Mutating a minibinder against MipA

The target is the structural protein MipA from Moraxellaceae.

Target sequence: MVGTSYMRITPYGGFKAQVETDALGRSDGTSAKVAHLSRFKAMDDKITIYPELGLQWYNDKYNNYYFGVSEQESRRTGIKAYNADSSITPYVNVSASYAISPRWSAFISQHLEYLSDEQKDSPLVDNRVDSKTKIGFNYQF

Starting binder sequence: NEEEEEEKEMKAIAIIILTILYNNYLIYQMRKKKKEKGGDDDEEDRRLLLKAVITIIIAIIIVINL

The two are predicted to dock like this:
Amino acid sequence: MVGTSYMRITPYGGFKAQVETDALGRSDGTSAKVAHLSRFKAMDDKITIYPELGLQWYNDKYNNYYFGVSEQESRRTGIKAYNADSSITPYVNVSASYAISPRWSAFISQHLEYLSDEQKDSPLVDNRVDSKTKIGFNYQF
Amino acid sequence: NEEEEEEKEMKAIAIIILTILYNNYLIYQMRKKKKEKGGDDDEEDRRLLLKAVITIIIAIIIVINL
């Protein structure tokens, strides 16, 4: 995916707009989001929490790549064929970072997204709430 | 007092981790209920999402005030 983003910091928090598109020819899908971001510091800045609340738009090519079932796939698998249209979904992401040392930090994040009818109606989807948890480390050069 | 600050730091980390684990447990339970019932319930899914979001908000408030 390649994309561009814009973020503006205001007295009421950060506002982000981002557009991504598949440049590698897999999905050829495009997604976009608008979001409000906050930053809360704790424990003498050793811990920083980044809540994000936003809306995610997905075009039909994106949704068909992840949620669609082609006629060929249907014949091969027995799963009902499904063609998805574009969608908009609300989401919340919360990240927390912990400063291990001056150069190392750890982070954990949870992403919760309420899937649209176009995504939910896919026979591949068994859950209306999409949840992703990420854990990682950052090194500051 | 370094020992007191370190203890608060450990509590903050524990709260963050437990919040995420609890939310993952809630979502696991929802998937299990759908599998058993074999249907969709948009009202229940919305309530679960709200519960998870509220739990995150409460955790943030607690951590900030330690």

All structures and binding effects described here are predicted by computation, not measured in a laboratory.

1. Q: What does L66A do at the binder's C-terminal end? A: Predicted affinity decreases, so leucine stays. Both leucine and alanine only graze target M43, while elsewhere binder D42 gains contact with target R128. These contacts do not explain the decline.

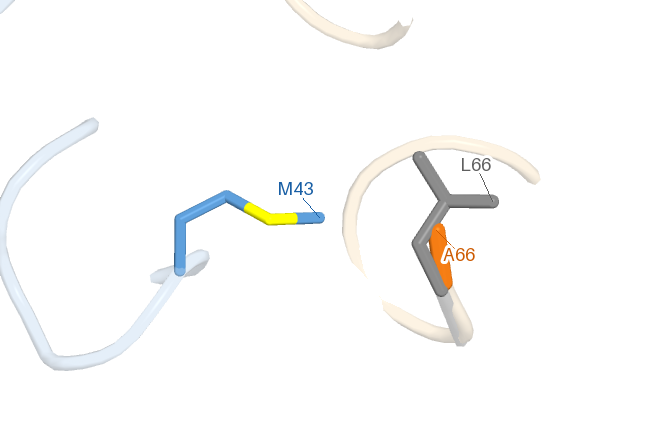
L66A near target M43, with the old side chain in gray, the new one in orange and the target in blue. Only one of the repeated predictions is pictured each time, with dashes for its possible hydrogen bonds; the description keeps to bonds found in a majority of the models.

2. Q: How does R46I, in the binder's second helix, fare? A: Predicted binding is about the same, and the mutation is not kept. Arginine and isoleucine both rest against target Y114, which suggests that this contact relies on the side chain's hydrocarbon portion more than on its charge.

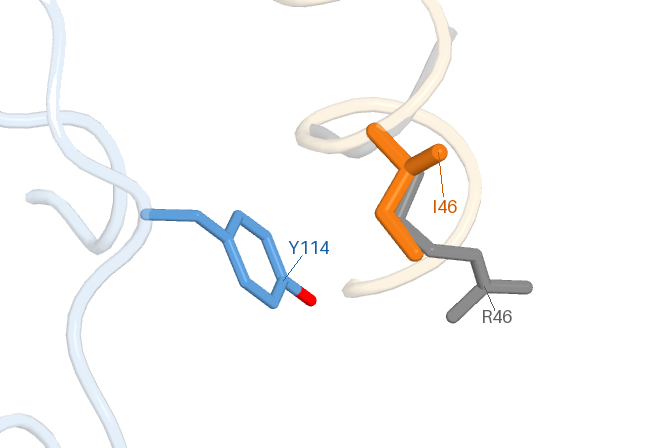
R46I beside target Y114.

3. Q: What happens when D40Q removes a negative charge from the loop between the binder's helices? A: Predicted affinity hardly moves, and aspartate remains. The aspartate only brushes target K120, and glutamine makes similarly faint contact with target K120 and V125. Neither seems to contribute much in this design.

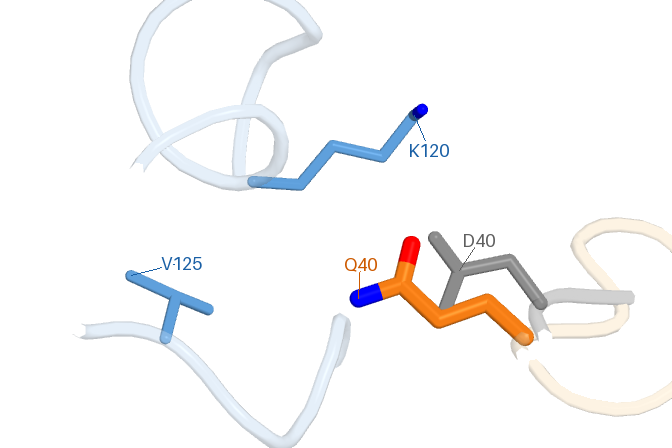
D40Q with target K120 and V125.

4. Q: What is the effect of I20N, in the binder's first helix? A: The variant is a far poorer predicted binder and is discarded. Isoleucine lies against target I108, whereas with asparagine the binder cannot be placed reliably on the target. A polar amide may be a poor partner for that hydrophobic side chain, but there are no trustworthy new contacts to confirm it.

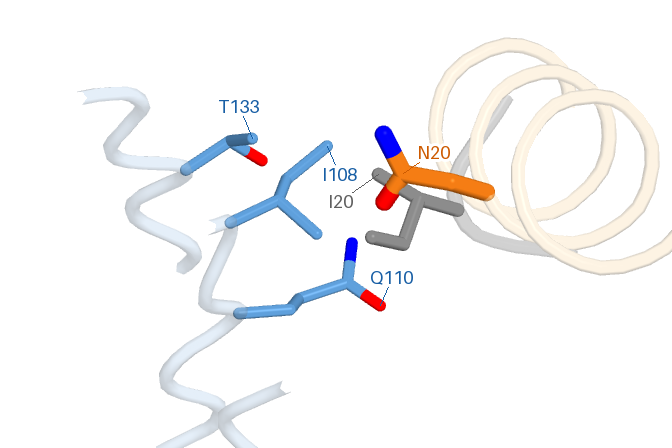
I20N laid onto the earlier design's pose, with target I108, Q110 and T133.

5. Q: What comes of I56L, which swaps one isomer for another in the second helix? A: Predicted affinity increases greatly, making this the best design so far. Both side chains meet target V94, and the differences appear elsewhere. Binder I20 gains contact with target T133, binder L48 reaches target V129, and binder D40 replaces D42 in a salt bridge with target K120. Meanwhile, binder M30 and L49 lose touch with target V129 and L112, respectively. Leucine branches farther from the backbone and generally suits helices better, so it may let the whole binder settle differently.

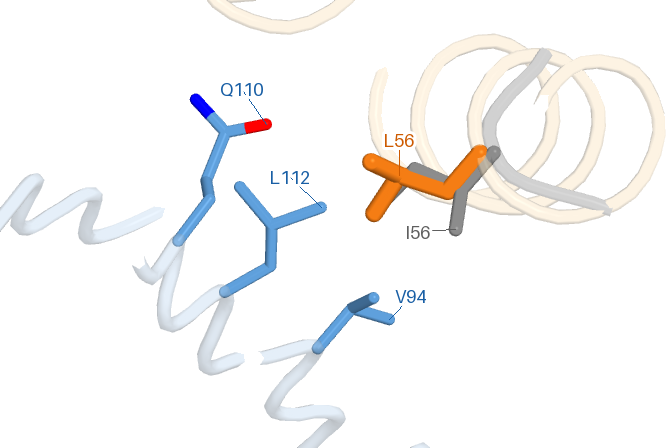
I56L among target V94, Q110 and L112.

6. Q: With L56 carried forward in the binder, what does I20P do to predicted binding? A: It is predicted to impair binding severely and is dropped. Isoleucine now touches target I108, Q110 and T133, but the proline variant has no dependable modelled position on the target. Proline lacks the backbone NH that helices use for hydrogen bonding and offers less side chain, costs that this version of the binder apparently cannot absorb.

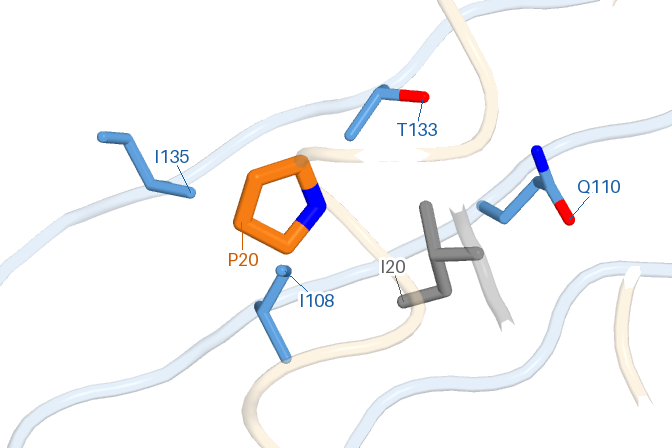
I20P superimposed on the earlier design's pose, with target I108, Q110, T133 and I135.

7. Q: And N1P, at the binder's very first residue? A: Predicted affinity decreases sharply, so asparagine is retained. Neither residue makes lasting contact with the target. Farther away, binder I27 loses contact with target V129 and binder D42 gains a salt bridge to target K120, but these shifts do not readily account for so large an effect.

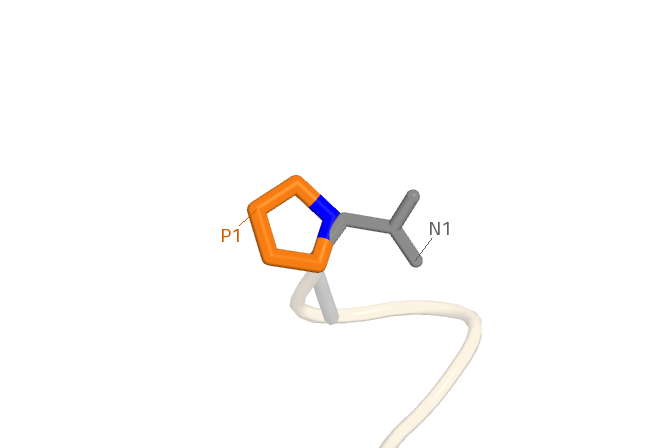
N1P, with no target residue close enough to be drawn.

8. Q: How does the second helix respond to an aromatic ring, introduced by L49F? A: The variant is a better predicted binder and becomes the best design so far. Leucine touches target Y114 and V129. Phenylalanine keeps those partners and extends to target L112 and E113, while binder L56 also picks up target L112. The broad, flat ring probably covers this largely hydrophobic stretch of the target's strands more fully.

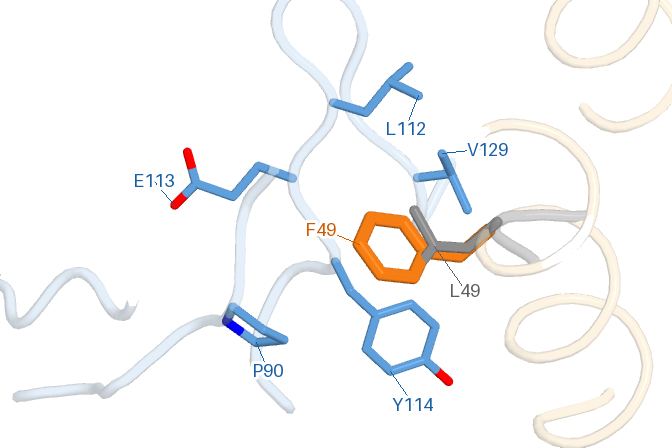
L49F with target P90, L112, E113, Y114 and V129.

9. Q: In a binder now carrying L56 and F49, what does A52L do between them? A: Predicted binding is essentially unchanged, and alanine stays. Leucine turns a glancing contact with target L112 into a firm one. However, binder N24 loses its hydrogen bonds to target S131 and T133, and binder I20 parts from target T133. The gain on one helix may be offset by the losses on the other.

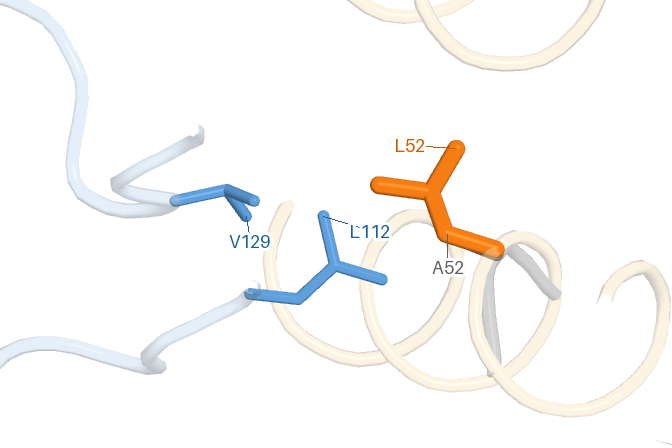
A52L near target L112 and V129.

10. Q: What does I20P do now that the binder has F49? A: Predicted affinity holds about level, and the mutation is not adopted. Proline gives up isoleucine's contacts with target I108 and T133, but stays against target Q110 and forms a backbone hydrogen bond to it. Other contacts along the first helix rearrange too. Only L49F separates this variant from the earlier I20P variant, so firmer anchoring by the second helix may make the proline tolerable.

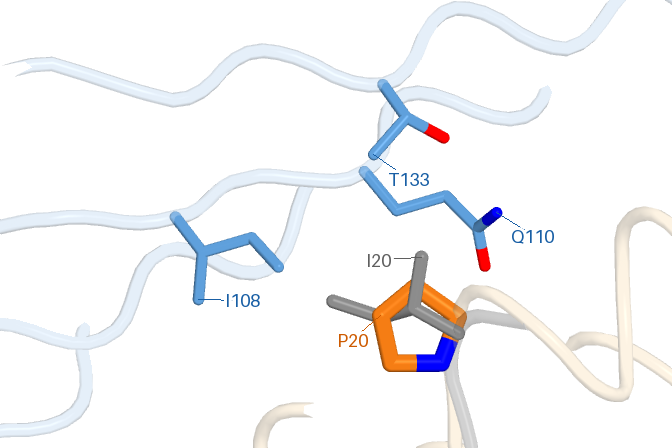
I20P with target I108, Q110 and T133.

11. Q: What follows from K11M in the first helix? A: There is no appreciable change in predicted binding, and lysine is kept. Neither side chain engages the target consistently, so the added hydrophobicity presumably has nothing to work against.

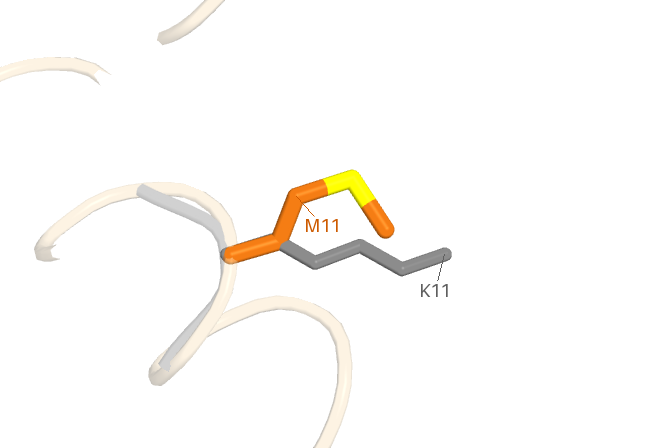
K11M, with no target residue near enough to show.

12. Q: How does R46I fare in the best design so far, about a helical turn from binder F49? A: The variant is again a comparable predicted binder and is set aside. Isoleucine takes over arginine's contact with target Y114, and the rest of the interface is undisturbed. The positive charge looks dispensable in both settings.

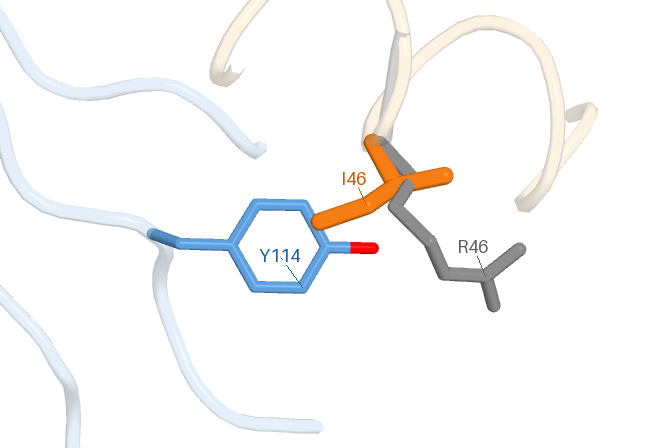
R46I next to target Y114.

13. Q: What is the result of I64V, near the end of the second helix? A: Predicted affinity stays much as it was, and isoleucine remains. Valine is a carbon shorter but still reaches target F40, although binder L66 loses its contact with target M43. The smaller hydrophobic side chain appears sufficient here.

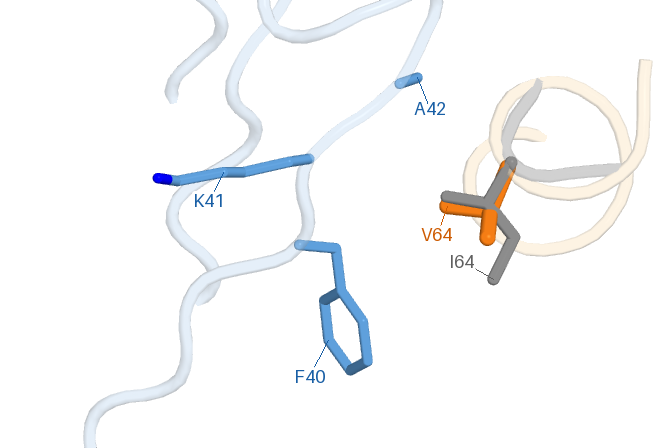
I64V with target F40, K41 and A42.

14. Q: What happens when N24Y puts an aromatic side chain on the first helix? A: The mutation is predicted to impair binding and is rejected. Asparagine forms hydrogen bonds with target Q110, S131 and T133. Tyrosine lies against target S131 and T133 and bonds to the side chain and backbone of T133, but forfeits the bonds to Q110 and S131. Binder A12, I16 and I20 also lose contact with target M43, A96 and T133, respectively. The bulky ring probably shifts the helix, where the compact amide fits the polar patch neatly.

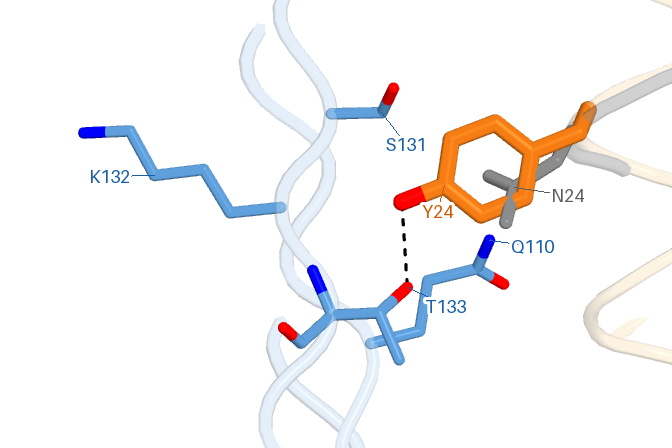
N24Y among target Q110, S131, K132 and T133.

15. Q: What about K8M, early in the first helix? A: The predicted effect on binding is negligible, so lysine stays. Lysine leans on target M43, whereas methionine only skims it, and binder E9 gains packing against target Y98. A more hydrophobic residue does not necessarily sit closer to a hydrophobic neighbor.

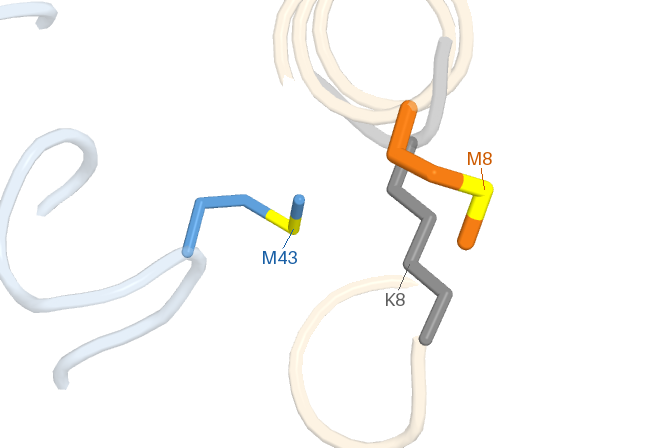
K8M beside target M43.

16. Q: What does a larger ring on the second helix, F49W, bring? A: Predicted affinity is about equal, and phenylalanine is retained. Tryptophan preserves the contacts with target L112, E113, Y114 and V129 and spreads onto target P90, Y91 and V92. Phenylalanine may already capture most of what this patch offers, leaving little benefit in wider coverage.

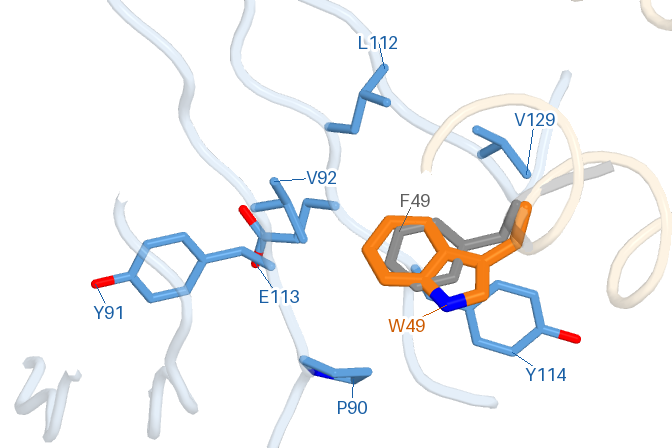
F49W with target P90, Y91, V92, L112, E113, Y114 and V129.

17. Q: How does I20V, in the first helix, compare with the best design so far? A: It is a similar predicted binder and is not carried forward. Valine still touches target I108 and T133 but no longer Q110, and binder N24 loses its hydrogen bond to target S131. A branched hydrocarbon side chain seems to preserve enough of isoleucine's fit.

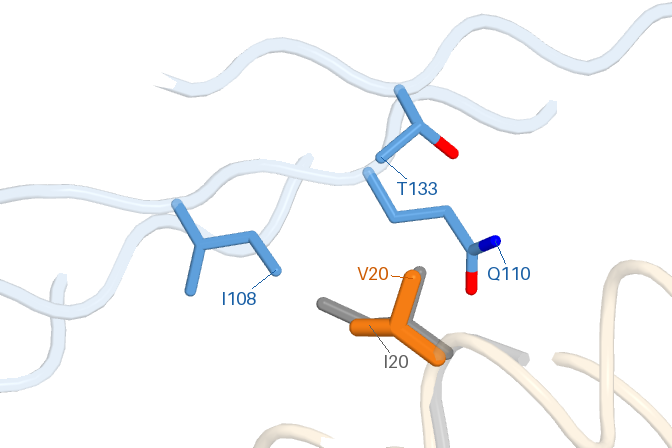
I20V near target I108, Q110 and T133.

The best design overall carries I56L and L49F. It is a far better predicted binder than the starting design, and its interface is modelled with confidence.

Final binder sequence: NEEEEEEKEMKAIAIIILTILYNNYLIYQMRKKKKEKGGDDDEEDRRLFLKAVITLIIAIIIVINL

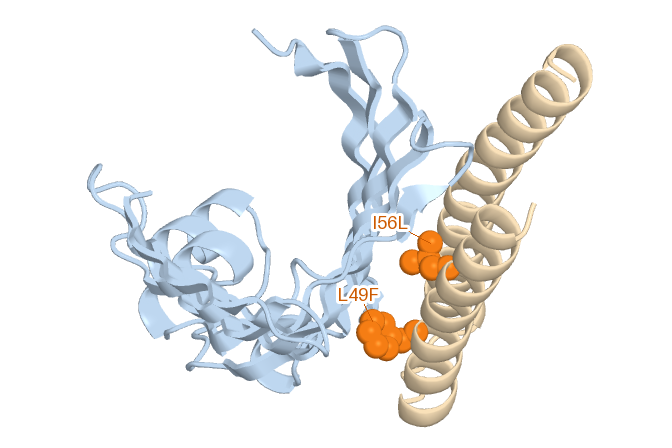
The final complex, with the target in pale blue, the binder in pale orange and the side chains changed by I56L and L49F as orange spheres.

So what does MipA want from a binder? The predictions favor hydrophobic side chains laid across its strands. On the binder's second helix, they prefer leucine to isoleucine at position 56, against target V94 and L112. At position 49 they favor an aromatic ring over target L112, E113, Y114 and V129, with phenylalanine doing as well as tryptophan. Binder I60 and V63 continue this surface onto target I49, and either isoleucine or valine serves at binder position 64, against target F40.

On the first helix, the predictions favor a branched hydrophobic residue at position 20, against target I108, and a compact polar asparagine at position 24, bonding to target Q110, S131 and T133. Modelled salt bridges border the interface, joining binder E9, R31, D40 and D42 to target K46, D126, K120 and R128, respectively, though no variant isolates their worth.

The predictions argue against asparagine at binder position 20 and tyrosine at 24. Proline at 20 is risky, being tolerated only alongside F49. N1P and L66A are also disfavored, for reasons the contacts leave unclear. Extra bulk at position 52 and methionine at 8 or 11 bring no predicted gain, so the shape and placement of a hydrophobic side chain appear to matter more than simply adding hydrophobic surface.